The target was a putative tRNA (cytidine(34)-2'-O)-methyltransferase from Elusimicrobiota.

Target sequence: MNIVLINPEIPFNTGNIGRSCVATGTKLHLVGKLGFKIEDKEIRRSGLDYWVNLDYKTYKDFDGFLSSVENKESMFFFSTKGKKSFWDIKYPPDSYLIFGSESCGFPKEIYETYKEKLFTIPMTGPVRSLNLSTSAGVVLFEALRQQR

Starting antibody Fv, with the heavy chain (HC) and light chain (LC) each numbered sequentially: VH: DVQLQESGPSLVKPSQTLSLTCSVTGDSVSSSDWSWIRKFPGNRLEYMGFVFSDGITYYNPSLKSRISITRDTSKNQYYLDLNSVTTEDTATYYCANLLLTYWGQGTLVTVSA VL: DIVLTQSPATLSVTPGNSVSLSCRASQSIGLALHWYQQKSHESPRLLIKYADDLESGIPSRFSGSGSGTDFTLSINSVETEDFGMYFCQQFLVENMTFGGGTKLEIK

Here is the predicted structure of the unmutated complex.
């Protein structure tokens, strides 16, 4: 299972997702400019010691990430702008669960190109959006539930 | 465009609770992450805390027993409560988004007997 | 807490000259550093994101550099509108902190 963060803005949200990735054996893909893109020893000094066990890779931009994906049909994009529920997804093995930035979501090109692969987390309560790390955790564990 | 405006009392007595309001326009208070910052006399800035879009809060450890950040989605506002103030809490208070990419204009609060 | 130390505390410059402002972190923060300008009676304004990324609408005479513990804000050919306070701020962890500031003033 793979989590992909495109232009993540808030390092401690990414850190929380990293903890979930370590706990589940999930690979983390970090796309774009990062506030914590440093050597492992620097991450350790910043108090993010769990990152020693994290399987992660960084990419300059989305095109760089995309060229590394063998099966593009295994990509699923999560946004409040999605019209399909994430409950309806049937996850193939080694799916890519893709999330945008905290403030801007995805670049316009991604919304346009991948509109048929855009999914939302339905909310029936008074909250209209979830923190990025909460959203990633919810989607990851539903995908893992299907893979059991 | 997002705009933030602080409001509240300009004078608070020691031992009382300082309560400030941030009015948000151009965004929903429930869809973004919001913070409070203060600037002391002498130009020292302090990040006081934040609230995530889902309502989870973080408070600066130096303030965590005294501070509360809350929201009212129907008014599109979020709030700062700072209990048991002293003269050392005299500062200009700012609301902002979590990463401080845009700020309110600030409001001076003086704590004095 | 991650302490940010800014130096010098005050920097006097003649308009047209270039300056560099220093921010040093007590531990590595990677690139998780913002630079702000605050003029008298104004709110802080974001200049530089992620140590070296110029904010939209900020003049190109501003630039940032550094990573880890040592960071620099540079202003090429200082203009009269640039005088004021400059702050660095780390956002690596939830307990975000500011530097003590550098006052840029006319010589």

All structures and binding effects described here were computed, and none was measured.

## Design 1: HC 54 and 98, LC 29

The starting antibody, serving as the template, received HC Asp54Glu/Leu98Ala and LC Ile29Val. Asp54 had packed against target Leu130 and hydrogen-bonded to the Asn131 backbone, Leu98 had rested on target Ile10 and Phe12, and Ile29 had grazed target Gly35.

The resulting complex was predicted to be far looser than the template's, and no reliable pose emerged. A longer acid may have misplaced the hydrogen bond, or alanine may have left a hydrophobic gap, but the effects could not be separated.

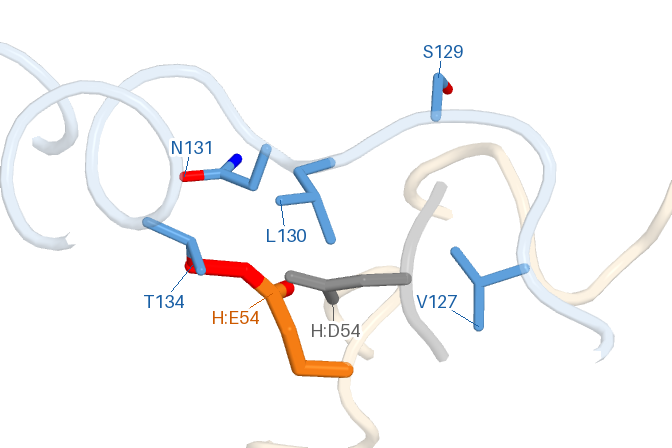
HC Asp54Glu near target Leu130 and Asn131, with the old side chain gray, the new one orange and target residues blue. The close-ups each come from a single predicted structure, whose polar contacts are dashed; the text counts only contacts that most of the models share.

## Design 2: HC 53

HC Ser53Val replaced a CDR-H2 serine that only brushed target Val127, Ser129, Leu130 and Asn131.

Under this replacement, the predicted interface became stronger. Valine packed against target Ser129 and Leu130, its branched nonpolar side chain probably filling space that serine left open. The gain came despite the loss of a backbone hydrogen bond between LC Leu31 and target Gly35. This design became the template.

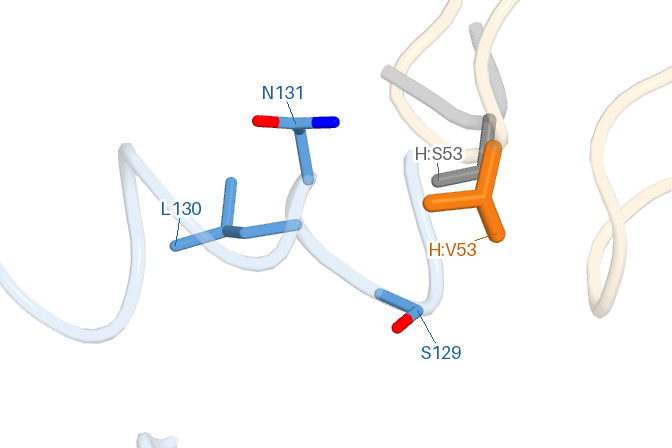
HC Ser53Val beside target Ser129, Leu130 and Asn131.

## Design 3: LC 93

LC Val93Thr changed a CDR-L3 residue in marginal contact with target Phe12.

Predicted binding stayed about where it was. Threonine, similar in shape but polar, touched Phe12 just as lightly, suggesting that little depended on this contact. Valine was retained.

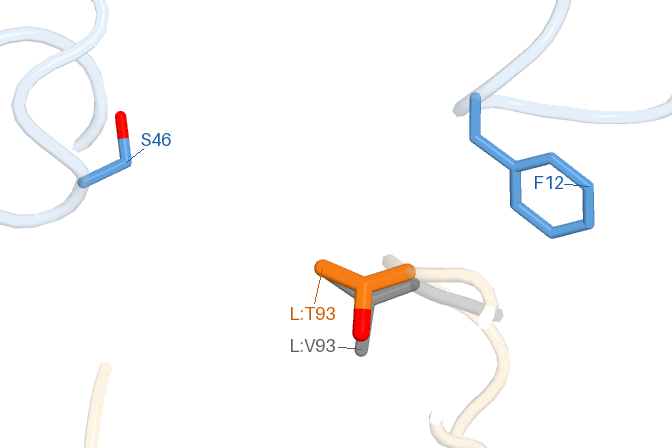
LC Val93Thr near target Phe12 and Ser46.

## Design 4: HC 99

HC Leu99Gly removed a CDR-H3 side chain that lay against target Glu9 and Ile10.

In the model, the binder held the target far less firmly and found no convincing pose. Glycine probably gave up the nonpolar packing and may also have loosened the loop. Leucine stayed.

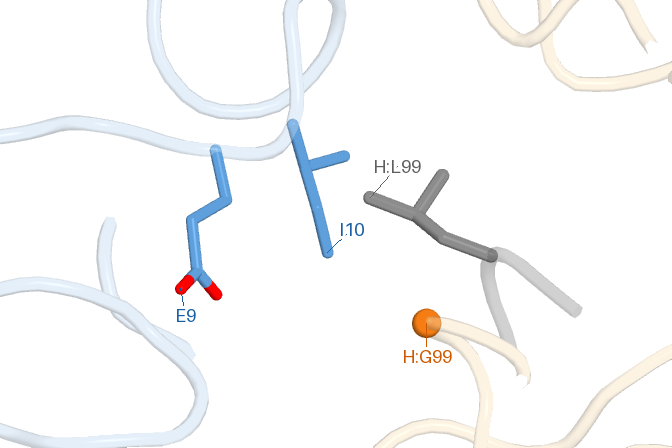
HC Leu99Gly with target Glu9 and Ile10.

## Design 5: LC 27, 28 and 92

Next came LC Gln27Glu/Ser28Thr/Leu92Asp. In the template, Gln27 skimmed target Ser46, Ser28 hydrogen-bonded to target Asp40 and packed against Glu42, and Leu92 leaned on target Ile43.

Next to the template, this variant was predicted to bind much worse, with no dependable pose, and it was dropped. Two added negative charges near acidic target residues, one displacing a hydrophobic contact, offered a plausible explanation, though none of the replacements was tested alone.

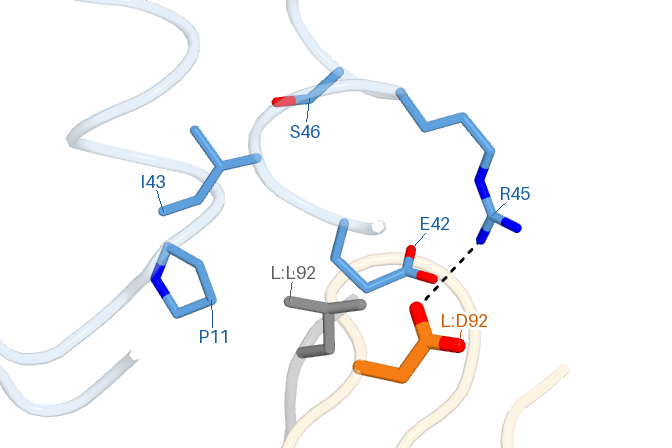
LC Leu92Asp near target Glu42, Ile43 and Ser46.

## Design 6: HC 52 and 98, LC 31

HC Phe52Leu/Leu98Thr was combined with LC Leu31Phe. Phe52 had contacted target Phe12 and Asn131, Leu98 target Ile10, and Leu31 target Lys37.

With these replacements, computed binding weakened sharply and the pose became uncertain. Smaller HC side chains may have covered the hydrophobic patch poorly, or the new LC ring may have crowded the target. The template was kept.

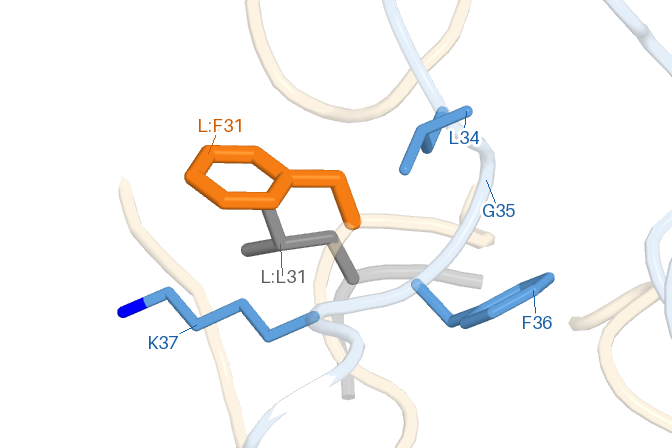
LC Leu31Phe beside the target loop from Leu34 to Lys37.

## Design 7: LC 29, 31 and 91

LC Ile29Phe/Leu31His/Phe91Leu altered a faint contact between Ile29 and target Ile43, along with the packing of Leu31 on target Lys37 and Phe91 on target Pro11.

The modelled complex was much looser than the template's and had no trustworthy arrangement. Two new rings may have distorted CDR-L1, while losing Phe91 removed an aromatic face of the kind that suits proline. The design was set aside with the cause unresolved.

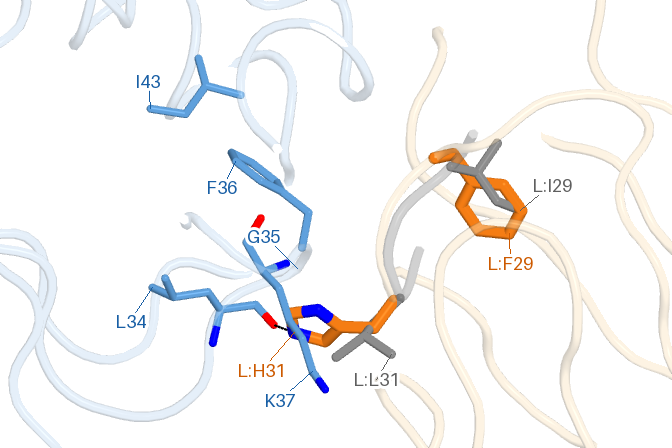
LC Leu31His and Ile29Phe near target Gly35, Phe36, Lys37 and Ile43.

## Design 8: HC 53, LC 31 and 94

HC Val53Ala was joined by LC Leu31Ile/Glu94Arg. Val53 had packed against target Ser129 and Leu130, Leu31 against target Lys37, and Glu94 against target Phe12.

Under this combination, the predicted interface became far weaker. Alanine only grazed target Val127 and Ser129, isoleucine contacted target Gly35 instead of Lys37, and arginine still lay on Phe12. Lost packing at HC 53 was consistent with Design 2, but the shifted LC contact or the charge reversal could also have contributed. None was carried forward.

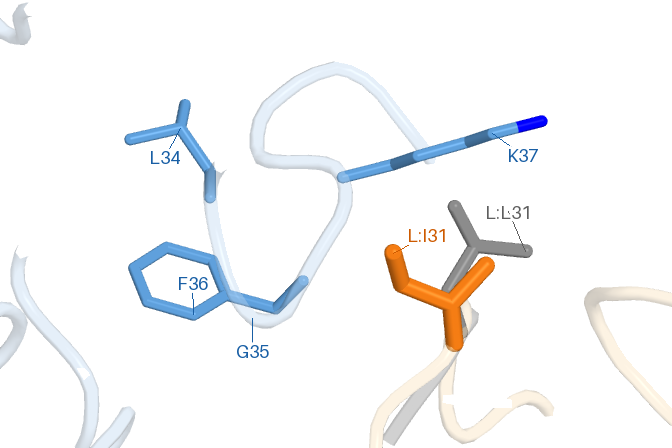
LC Leu31Ile with target Gly35, Phe36 and Lys37.

## Design 9: LC 52

LC Asp52Leu replaced a CDR-L2 aspartate that formed a salt bridge with target Lys33.

The binder was predicted to hold the target about as firmly as before, although leucine made no lasting target contact. The bridge evidently added little, perhaps because water competed for both charges. The template was unchanged.

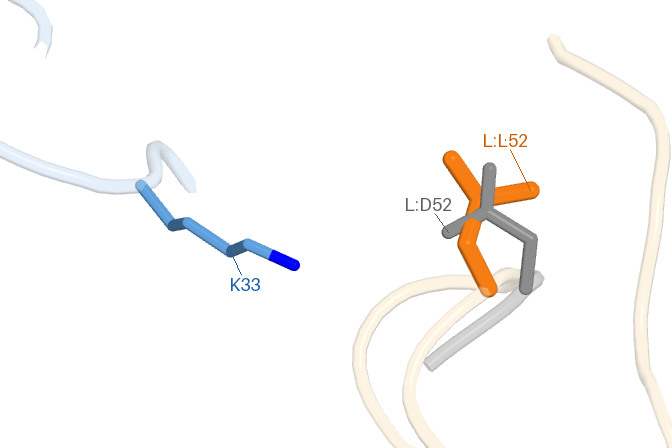
LC Asp52Leu near target Lys33.

## Design 10: HC 54

HC Asp54Tyr replaced the aspartate that packed against target Leu130 and Asn131 and hydrogen-bonded to the latter's backbone.

Compared with the template, this variant was expected to bind far worse, and it could not be placed reliably. A bulky ring probably could not reproduce aspartate's close fit and hydrogen bond. Design 1 also pointed toward a short side chain here, though less directly. Aspartate remained.

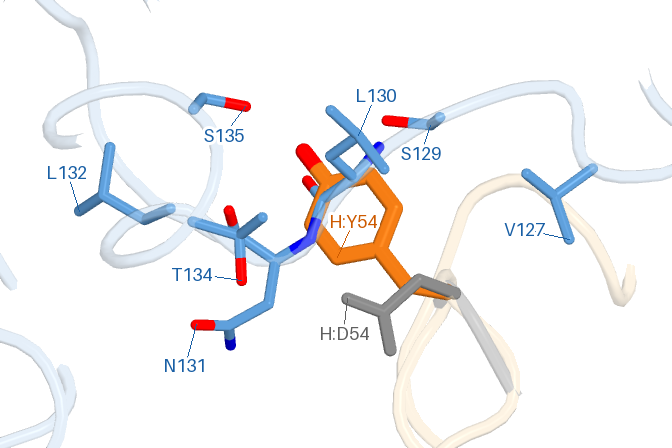
HC Asp54Tyr, laid onto the earlier design's pose, near target Leu130, Asn131 and Thr134.

## Design 11: HC 30 and 31, LC 92

HC Ser30Leu/Ser31Leu was paired with LC Leu92Ile. Both CDR-H1 serines had lightly touched target Arg128, with Ser30 also reaching Ser129, while Leu92 had packed against target Ile43.

Predicted binding fell steeply, leaving no credible pose. Two leucines may have been too bulky beside this target loop, or isoleucine's different branching may have spoiled the LC fit. All three replacements were discarded.

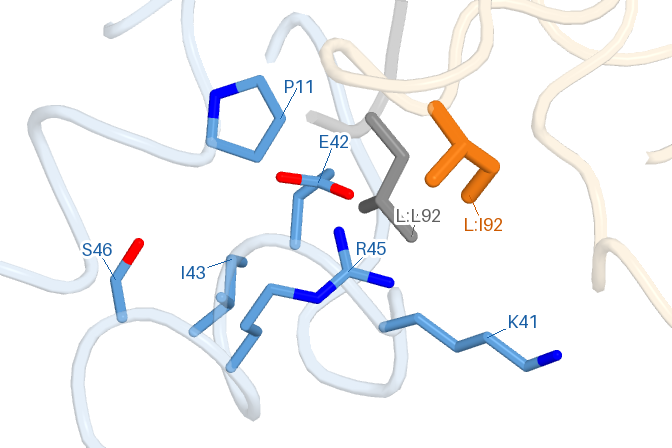
LC Leu92Ile near target Pro11, Glu42 and Ile43.

## Design 12: HC 33

HC Asp33Trp changed a CDR-H1 residue that scarcely reached target Ile10.

The complex was predicted to be far looser than the template's, with no well-defined pose. The slight original contact did not explain this; tryptophan may simply have lacked room. Aspartate was kept.

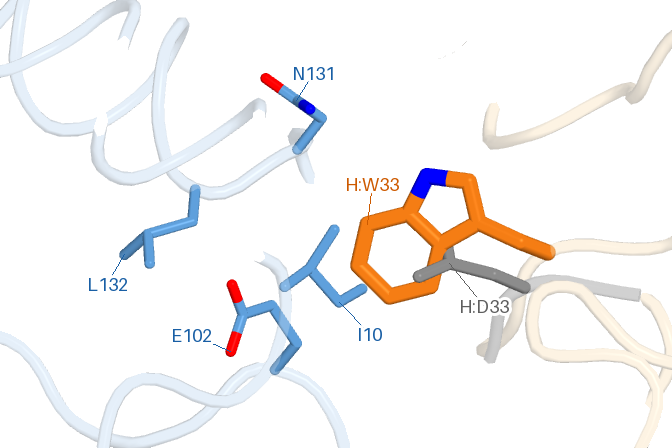
HC Asp33Trp among target Ile10, Glu102, Asn131 and Leu132.

## Design 13: LC 50

LC Tyr50His replaced a CDR-L2 tyrosine that hydrogen-bonded to the backbone of target Glu9 and rested on Gly35.

The computed interface became neither clearly stronger nor weaker. Histidine packed against target Lys33 instead, which may have offset the lost contacts. The template retained tyrosine.

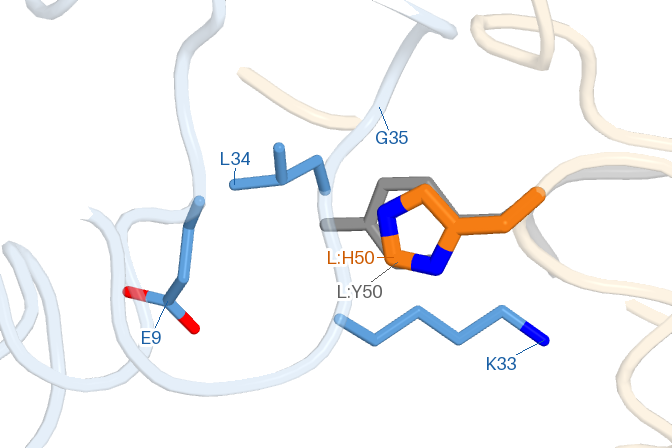
LC Tyr50His with target Glu9, Lys33, Leu34 and Gly35.

## Design 14: LC 27, 32 and 52

This design carried LC Gln27Asn/Ala32Tyr/Asp52Glu. Gln27 had brushed target Ser46, Ala32 had shared a backbone hydrogen bond with target Gly35, and Asp52 had paired with target Lys33.

With these replacements, predicted binding went up. Tyr32 packed against target Pro11 and Phe36, Asn27 only grazed target Glu42, and Glu52 made no persistent contact. LC Tyr50 also lost its packing on target Gly35. The new aromatic contact was a plausible source of the gain, but was not isolated here. All three replacements entered the template.

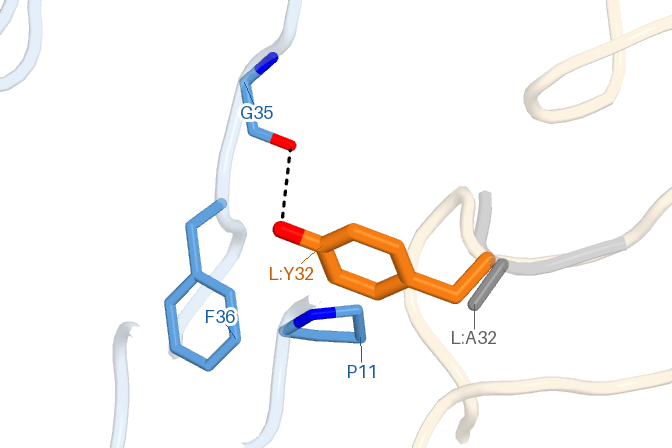
LC Ala32Tyr beside target Pro11, Gly35 and Phe36.

## Design 15: LC 32

LC Tyr32Val replaced the CDR-L1 ring lying against target Pro11 and Phe36.

The modelled binder held the target less firmly. Valine still touched Pro11 but no longer reached Phe36, and LC Tyr50 shifted from target Leu34 to Gly35. This suggested that a side chain large enough to span Pro11 and Phe36 mattered, and tyrosine was retained.

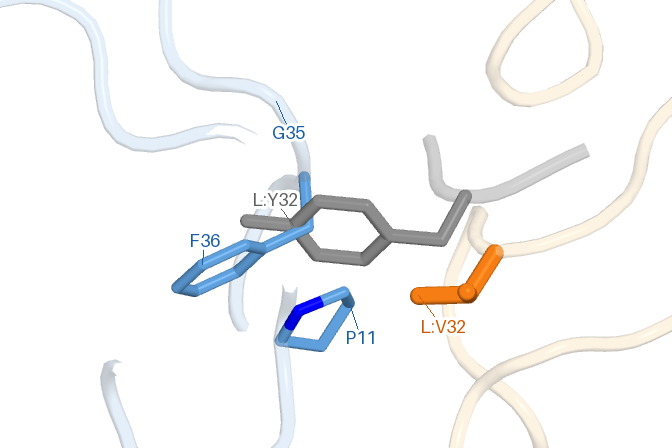
LC Tyr32Val with target Pro11, Gly35 and Phe36.

## What the predictions favored

Design 14 was the best overall, carrying HC Ser53Val and LC Gln27Asn/Ala32Tyr/Asp52Glu. It was predicted to bind better than the starting antibody, with moderate confidence in its interface.

Final sequence: VH: DVQLQESGPSLVKPSQTLSLTCSVTGDSVSSSDWSWIRKFPGNRLEYMGFVFVDGITYYNPSLKSRISITRDTSKNQYYLDLNSVTTEDTATYYCANLLLTYWGQGTLVTVSA VL: DIVLTQSPATLSVTPGNSVSLSCRASNSIGLYLHWYQQKSHESPRLLIKYAEDLESGIPSRFSGSGSGTDFTLSINSVETEDFGMYFCQQFLVENMTFGGGTKLEIK

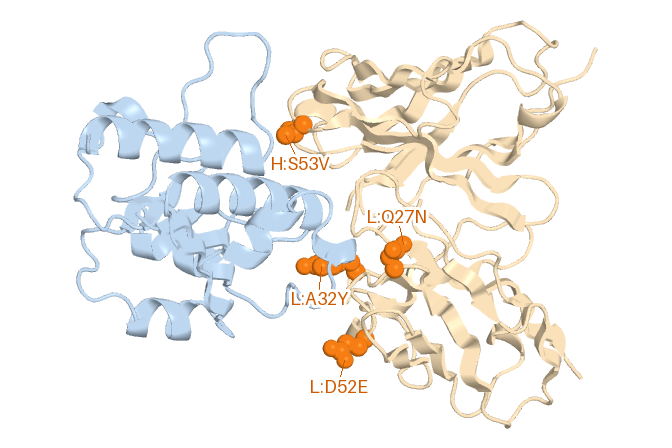
The whole final complex, with the target pale blue, the binder pale orange and side chains that differ from the start shown as orange spheres.

The modelled interface centered on target Ile10, Pro11 and Phe12. HC Leu98 and Leu99 covered Ile10, and LC Tyr32 and Phe91 covered Pro11. HC Phe50 and Phe52, with LC Glu94 and Met96, surrounded Phe12.

Single replacements gave the clearest guidance. The predictions favored a substantial nonpolar side chain at HC 99, a compact hydrophobic one at HC 53, a short hydrogen-bonding aspartate at HC 54, and an aromatic ring at LC 32 reaching target Phe36. LC 50, 52 and 93 tolerated the changes tried, and in the final model LC Asp53 supplied the salt bridge to target Lys33.

The predictions argued against bulky rings at HC 33 or 54 and against shrinking HC 99 or LC 32. More tentatively, since the evidence came from combined replacements, they favored keeping the leucines at HC 98, LC 31 and LC 92, and avoiding extra negative charge near target Asp40 and Glu42.